Designing an antibody against an ABM domain protein from Aureimonas

How can an antibody grip a largely helical surface where acidic and basic side chains lie among aromatic and aliphatic ones? Covering the nonpolar groups releases water, which favors binding, but covering a charge is costly unless it finds a partner. The target posing this problem is an ABM domain-containing protein from Aureimonas, and the binder is an antibody Fv.

Target sequence: MLHLIASLRIKPGTGAKVVAAATPCILATRREEGCLRYEMFIDPMDETNVVFVEEWENRELLGRHIETPHVAAWHAAGKPYILSEKVEVIYPERTELLSS

Starting heavy and light variable domains: VH: EVQLAESGGGLVQPGGSLRLSCAASGFKVSDYAMHWVRQVTGNGLEWVSTIKVGGKTYYSDSVKGRFTVSRENAKNALFLQINGLRAGDTAVYYCARIELIGFLLKELWGRGTLVTVSS VL: DIQMTQSPSSLSASLGDRVTITCRASQTIDDFLNWYQQKPGKAPKLLIYGADYKAIGVPSRFSGSGSGTDFTLTISSLQPEDFATYYCQQFDESSPLTFGQGTRLEIK

Structure prediction before any mutation:
């Protein structure tokens, strides 16, 4: 099991367009084998700060996801609004659940 | 540091066979789509074969039926079995990792290995 | 397979010149087009991806444009290190990679 955090900086004022561009990819990704979590968040204090929080069963299934048409479509539709991006894959040593 | 290193090239007779290897370090080959690309001296680049993350393989029309791409996860290596070699297969063979992660394309190429098919 | 056709196949130019190389795909590939530079004896080096994004470390004089079937690589002011062969390459997830035949850029 792995986590992925994609941190995006978007053009000011384009949040709704980014949401529209990403929505088909989000819906399709949530139906993929191995997708345990796929959620997009916008920072309420900085509208240009957008984060995807993802969980994947294993690295192979994440790799298949990257190769899908809906990811390609998201990249094409979102390209005009994205200023920068950082993508991190995190392999936790352990996870401790403090509350539920 | 990520690297690719090809080996297994050499001189071979027409109709002969070779097994090209591509050793990867710094990443798992099973986690990425991997490619073979060749180049005849003084000529352009020609895509040869791809193996995708799930193991599905693709071949250019010029090598279909003669070449087989595979990987061995225990060795962290990509392989190209090249059979039925012809003069037109003489080239430097590169392995490459080329992928779009997010909005950023990343590429990694090996240094190439020379295959020479003598008459 | 998608056919990629570059024009011209070779080009002579002087330092400081503006150089334009074109690439046409046999069917639409949206913006899934890369440009590579290759010097003799070296592996190809990525210049432009996704039609108009510069790869890390690529000088500002390089730019790409286009979408659909017609794409352009421009070098705004030619430098000595830019004499090389340039390839376009389609990178559509639904089809295998294919390269243009290359454009050799030579000193005049």
């Amino acid at each position: 099991m792995l986590h992925l955090i994609a941190s995006l900086r978007i053009k000011p004022g384009t949040g709704a367009k980014v949401v529209a561009a990403a929505t088909p990819c989000i819906l399709a990704t949530r139906r993929e084998e191995g997708c345990l979590r796929y959620e997009m968040f916008i920072d309420p204090m900085d509208e240009t700060n957008v984060v995807f929080v993802e969980e994947w069963e294993n690295r192979e299934l994440l790799g298949r996801h990257i190769e899908t048409p809906h990811v390609a479509a998201w990249h094409a539709a979102g390209k005009p609004y994205i200023l920068s991006e950082k993508v991190e894959v995190i392999y936790p040593e352990r996870t401790e659940l403090l509350s539920s | 540091e990520v690297q690719l290193a090809e080996s297994g090239g050499g001189l071979v007779q027409p109709g002969g066979s070779l097994r090209l290897s591509c050793a990867a370090s710094g990443f798992k080959v099973s986690d990425y789509a991997m490619h073979w690309v060749r180049q005849v001296t003084g000529n352009g680049l020609e895509w040869v074969s791809t193996i995708k993350v799930g193991g599905k393989t693709y071949y250019s029309d010029s090598v279909k039926g003669r070449f087989t791409v595979s990987r061995e996860n225990a060795k962290n290596a990509l392989f190209l079995q090249i059979n039925g070699l012809r003069a037109g297969d003489t080239a430097v063979y590169y392995c490459a990792r080329i992928e779009l992660i997010g909005f950023l394309l990343k590429e990694l190429w090996g240094r190439g290995t020379l295959v020479t098919v003598s008459s | 397979d998608i056919q990629m056709t570059q024009s011209p196949s070779s080009l002579s130019a002087s330092l400081g010149d503006r150089v334009t190389i074109t690439c046409r795909a046999s069917q639409t590939i949206d913006d899934f087009l890369n440009w590579y530079q290759q010097k003799p004896g070296k592996a190809p080096k990525l210049l432009i991806y996704g039609a108009d994004y510069k790869a890390i470390g690529v000088p500002s004089r390089f730019s790409g444009s286009g979408s659909g079937t017609d794409f352009t690589l421009t070098i705004s002011s030619l430098q000595p290190e830019d004499f090389a062969t340039y390839y376009c390459q389609q990178f559509d997830e639904s089809s295998p990679l294919t390269f243009g035949q290359g454009t050799r850029l030579e000193i005049k």

All structures and binding effects here are computed rather than measured, and they may be mistaken. Numbering runs sequentially along each chain. Binder residues are labeled heavy or light, and unlabeled residues belong to the target. Each variant is compared with the baseline, the best design so far.

Is the predicted effect of leucine in place of heavy Phe103 positive, negative, or null? Strongly negative. In CDR-H3, the phenylalanine lies against Trp74, His75, Gly78, Lys79, Ile82 and Glu85, and its backbone hydrogen-bonds to Glu85. The variant yields no reliable bound structure. Leucine is also hydrophobic, so the broad, flat shape of the ring probably matters.

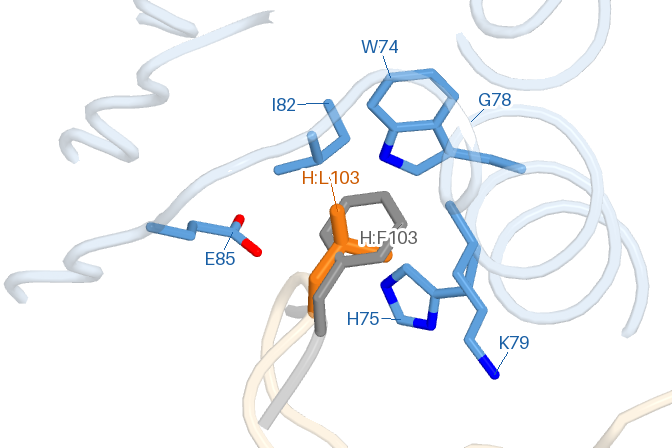
Leucine in place of heavy Phe103 near Trp74, His75, Lys79 and Ile82, with the old side chain gray, the new one orange and target residues blue, as in all close-ups. The close-ups each come from a single predicted structure, whose polar contacts are dashed; the text follows the consensus of the predictions, so the two can differ.

How is the computed favorability of binding affected by tyrosine in place of heavy Phe103? It goes down. Again the model settles on no dependable arrangement. Tyrosine keeps the ring, which may explain the milder loss, but its hydroxyl needs room and a polar partner.

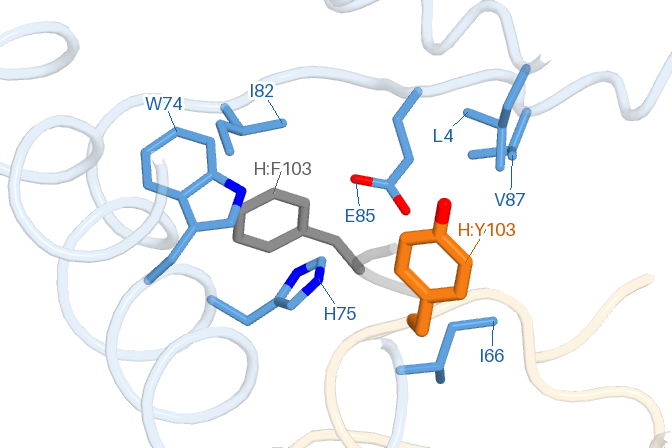
Tyrosine in place of heavy Phe103, with Trp74, His75, Ile82, Glu85 and Val87.

True or false: threonine in place of heavy Gly54, with glutamine in place of light Tyr53, would boost predicted affinity. True, and both enter the baseline. In CDR-H2, the glycine only grazes Glu60 and Arg64, whereas threonine rests against Arg64. In CDR-L2, glutamine still leans on Lys79 but gives up the tyrosine's hydrogen bond to that residue's backbone. Light Phe32 also leaves Ala72. The added packing may outweigh these losses, but neither mutation is tested alone.

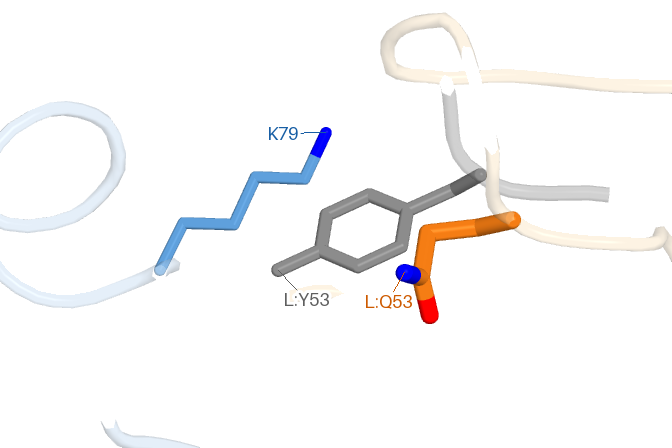
Glutamine in place of light Tyr53, beside Lys79.

Does modelled binding survive histidine in place of heavy Val53 intact? No, it weakens sharply. This CDR-H2 valine nestles among Glu60, Gly63, Arg64 and Glu67, with a backbone hydrogen bond to Glu67. No trustworthy complex emerges with histidine. A larger, polar ring seems a poor match for a spot that suits a compact nonpolar group.

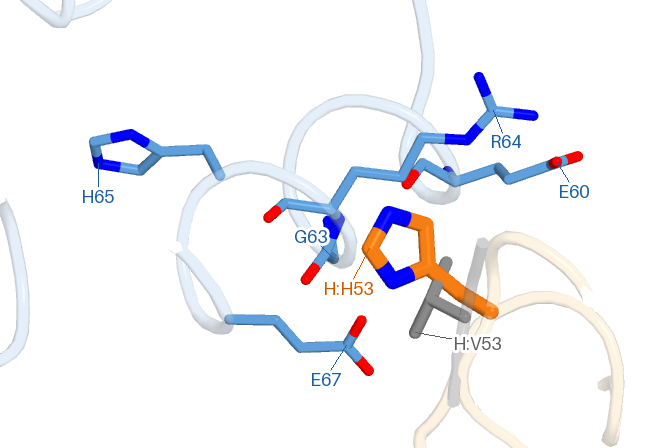
Histidine in place of heavy Val53, overlaid on the earlier design's pose, with Glu60, Gly63, Arg64, His65 and Glu67.

Does glycine in place of light Glu93 have a positive, negative, or null effect on predicted affinity? Positive, and it is carried forward. In the baseline, this CDR-L3 glutamate merely brushes Glu67, and glycine does little more, skimming Ile66 and Glu67. Elsewhere, heavy Glu99 gains a salt bridge with Arg59, light Asp30 meets Ala76 and light Phe32 meets His75, while light Gln53 leaves Lys79. Removing an acid near Glu67 may ease repulsion and let the binder settle differently.

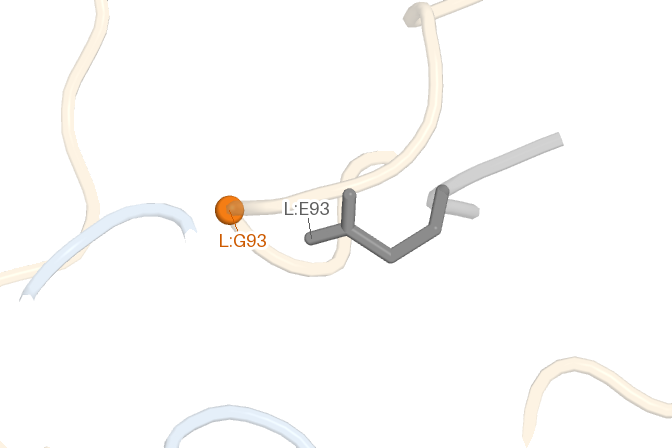
Glycine in place of light Glu93, with the old binder overlaid on the new pose and no target residue near enough to draw.

What happens to the computed favorability of binding with isoleucine in place of heavy Gly102 and phenylalanine in place of light Asp30? It goes down. The CDR-H3 isoleucine keeps the backbone hydrogen bond to His75 and adds packing on Glu85 and Val87. However, the CDR-L1 phenylalanine finds no lasting contact where aspartate touched Ala76, and heavy Glu99 loses its salt bridge with Arg59. Either mutation could be responsible.

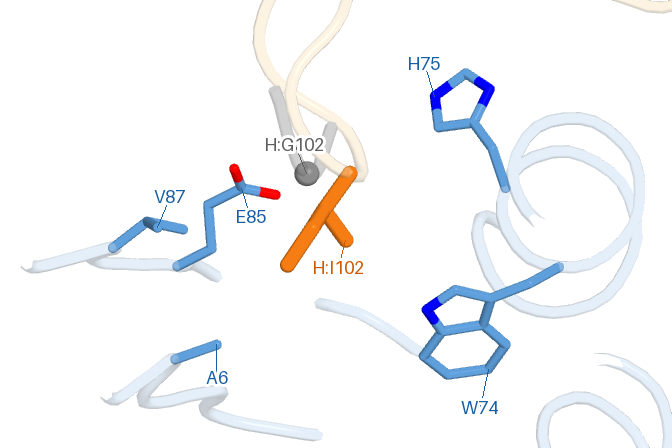
Isoleucine in place of heavy Gly102, with Ala6, Trp74, His75, Glu85 and Val87.

True or false: leucine in place of heavy Tyr32 would raise predicted affinity. False; it falls steeply. The CDR-H1 tyrosine both packs against Arg59 and hydrogen-bonds to it. Leucine does neither and only grazes Glu67, while neighboring heavy Asp31 loses a hydrogen bond to the Glu60 backbone. A ring bearing a hydroxyl plausibly suits arginine by offering both a flat face and a polar partner.

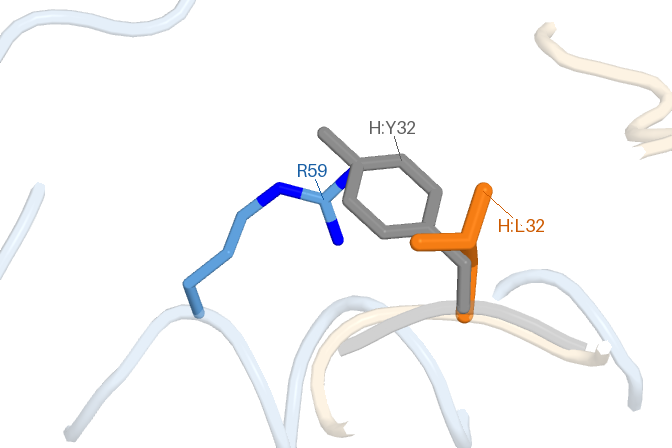
Leucine in place of heavy Tyr32, beside Arg59.

Is modelled binding preserved with tyrosine in place of heavy Phe103 and proline in place of light Gly93? No, it weakens. This time the tyrosine is placed, hydrogen-bonding to the backbones of Trp74, His75 and Lys79, though it no longer packs on Trp74 or Gly78. Proline reaches Ala72, and heavy Glu99 meets Ile66. Meanwhile light Phe32 leaves Ala76, light Asp92 leaves Ala72, and light Ser94 loses its hydrogen bond to the Glu67 backbone. Tyrosine alone lowered the prediction earlier, so it is a likely contributor, and proline's share is unknown.

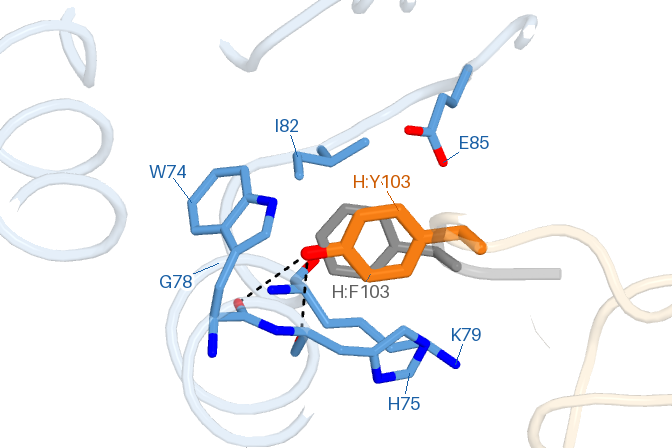
Tyrosine in place of heavy Phe103, among Trp74, His75, Gly78, Lys79, Ile82 and Glu85.

Is the expected effect of glycine in place of heavy Lys52 positive, negative, or null? Negative. The CDR-H2 lysine lies along Glu67, which glycine scarcely reaches, and light Ser94 again loses its bond to the Glu67 backbone. No salt bridge is seen for the lysine, but its length and positive charge probably complement this acidic spot.

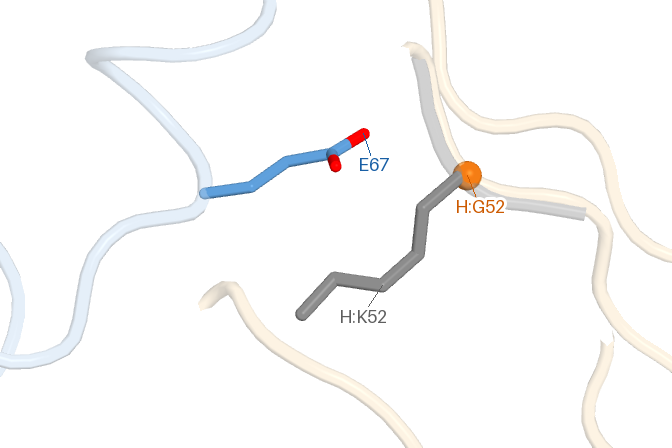
Glycine in place of heavy Lys52, near Glu67.

How does the predicted favorability of binding respond to asparagine in place of heavy Val53 and glutamate in place of heavy Leu104? It drops greatly. No credible bound arrangement is found. Asparagine puts a polar amide where valine packed against the helix, and glutamate brings an acid to a CDR-H3 position that skims Glu85. Both could hurt, and their effects cannot be separated.

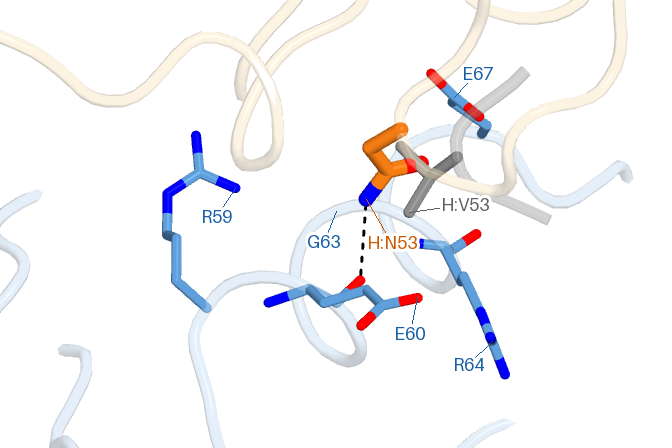
Asparagine in place of heavy Val53, with Arg59, Glu60, Gly63, Arg64 and Glu67.

True or false: valine in place of light Ser94 would strengthen computed binding. True, and valine joins the baseline. This CDR-L3 position trades serine's hydrogen bond to the Glu67 backbone for packing on Thr68 and Pro69, while light Asp92 loses its packing on Ala72. Nonpolar contact with this target loop appears to be worth more than a hydrogen bond that water could also supply.

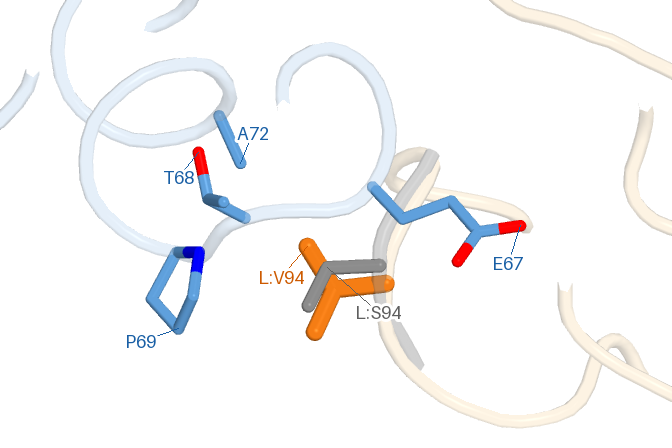
Valine in place of light Ser94, with Glu67, Thr68, Pro69 and Ala72.

Does predicted binding come through leucine in place of light Lys54 intact? Yes, essentially unchanged, so the baseline keeps lysine. Neither side chain at this CDR-L2 position stays in touch with the target, which probably explains why removing the charge matters so little.

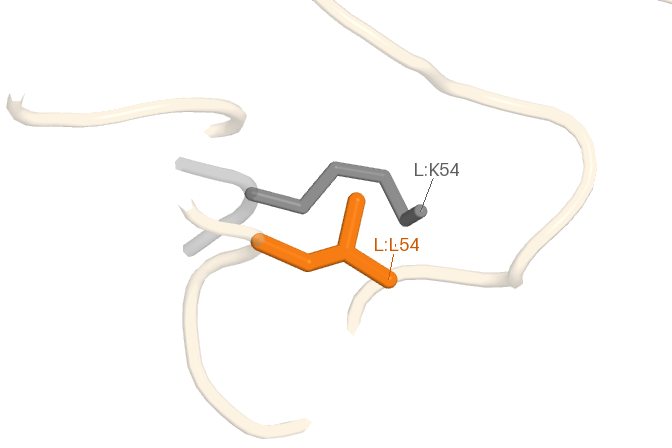
Leucine in place of light Lys54, with no target residue close enough to show.

Is tyrosine in place of heavy Leu100 positive, negative, or null for modelled affinity? Positive, and it is kept. The CDR-H3 leucine packs on His75, yet tyrosine only lightly touches Ile66 and His75. These contacts do not explain the gain.

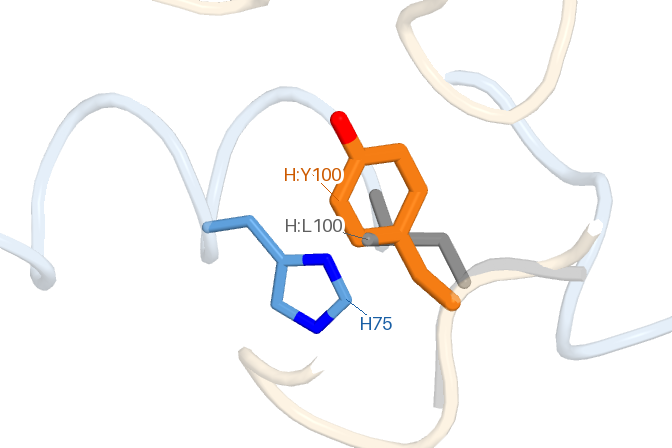
Tyrosine in place of heavy Leu100, near His75.

How is the expected favorability of binding affected by proline in place of light Ala51 and glutamate in place of light Asp92? It goes far down. Both positions remain marginal, the first near Lys79 and the second near Ala72. The losses appear elsewhere: light Asp30 leaves Ala76, light Phe32 leaves Ala72, and light Val94 leaves Thr68. Proline's rigid backbone or glutamate's extra length may disturb how the light-chain loops sit.

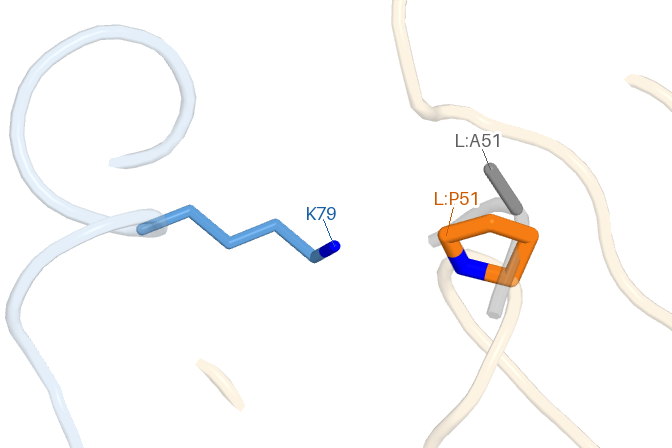
Proline in place of light Ala51, near Lys79.

True or false: glycine in place of heavy Ala33, with serine in place of light Asp31, would boost predicted affinity. True, and both pass into the baseline. In CDR-H1, alanine hardly reaches Glu67, whereas glycine makes a backbone hydrogen bond to it, perhaps because losing the methyl allows a closer approach. In CDR-L1, serine keeps the packing on Lys79 but gives up aspartate's salt bridge. That loss may be affordable because light Asp52 also pairs with Lys79. The gain belongs to the two mutations together.

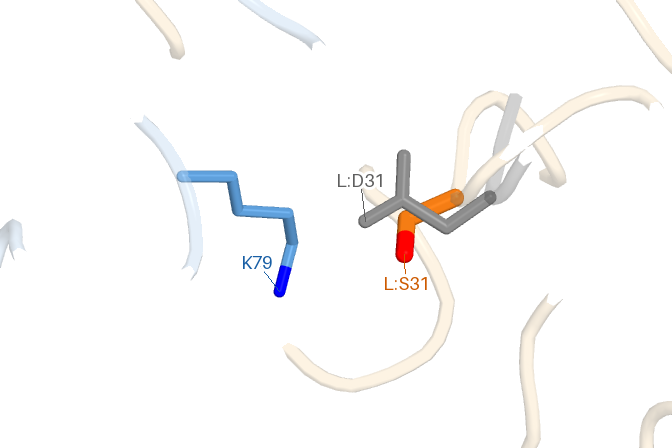
Serine in place of light Asp31, beside Lys79.

Does computed binding survive glutamate in place of light Asp30 intact? Yes, it stays about level, and aspartate is retained. The longer side chain keeps the charge but loosens the contact with Ala76, suggesting that close packing at this position counts for little.

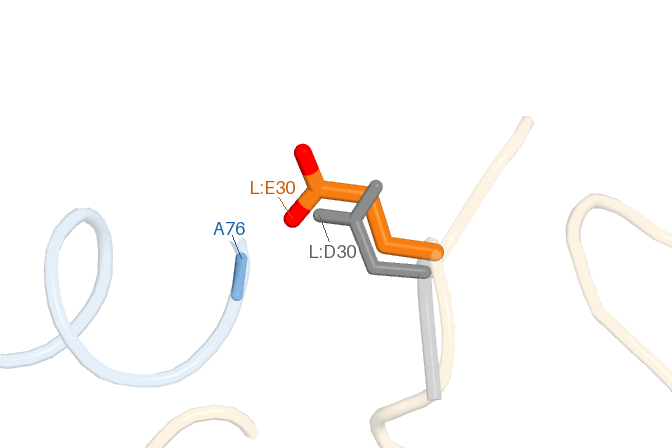
Glutamate in place of light Asp30, near Ala76.

The best design overall carries heavy Gly33, Thr54 and Tyr100 with light Ser31, Gln53, Gly93 and Val94. It is predicted to bind far better than the starting antibody, and its interface is modelled with confidence.

Final sequences: VH: EVQLAESGGGLVQPGGSLRLSCAASGFKVSDYGMHWVRQVTGNGLEWVSTIKVTGKTYYSDSVKGRFTVSRENAKNALFLQINGLRAGDTAVYYCARIEYIGFLLKELWGRGTLVTVSS VL: DIQMTQSPSSLSASLGDRVTITCRASQTIDSFLNWYQQKPGKAPKLLIYGADQKAIGVPSRFSGSGSGTDFTLTISSLQPEDFATYYCQQFDGVSPLTFGQGTRLEIK

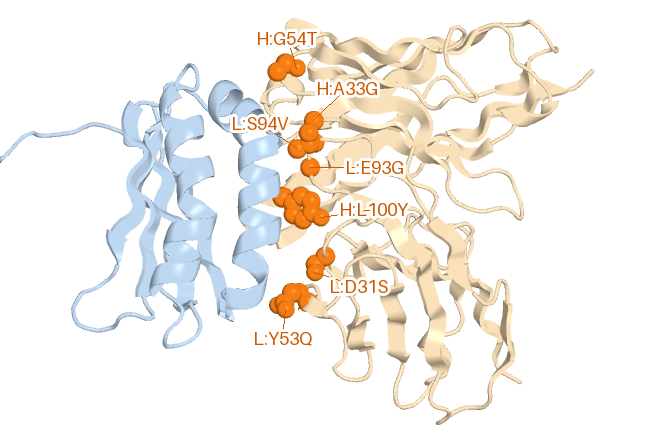
The whole final complex, with the target pale blue, the binder pale orange and side chains that differ from the start as orange spheres.

What does this target want from a binder? The predictions favor three heavy-chain anchors: phenylalanine at heavy 103 against Trp74, His75 and Ile82, tyrosine at heavy 32 against Arg59, and a compact nonpolar valine at heavy 53 among Glu60, Gly63, Arg64 and Glu67. Around Glu67, they favor a long basic side chain at heavy 52 and glycine over an acid at light 93. Valine at light 94 suits Thr68 and Pro69, and tyrosine is preferred at heavy 100 for unclear reasons. Heavy Gly33 and Thr54 add contacts, though each arrives with a second mutation. In the final model, light Phe32 covers Ala72, His75 and Ala76, and light Asp52 supplies the salt bridge to Lys79.

The predictions argue against leucine at either aromatic anchor, a hydroxyl on the ring at heavy 103, a bulky or polar group at heavy 53, and light Pro51 combined with light Glu92. They also caution against judging a design by its hydrogen bonds and salt bridges alone, since several favored variants give one up.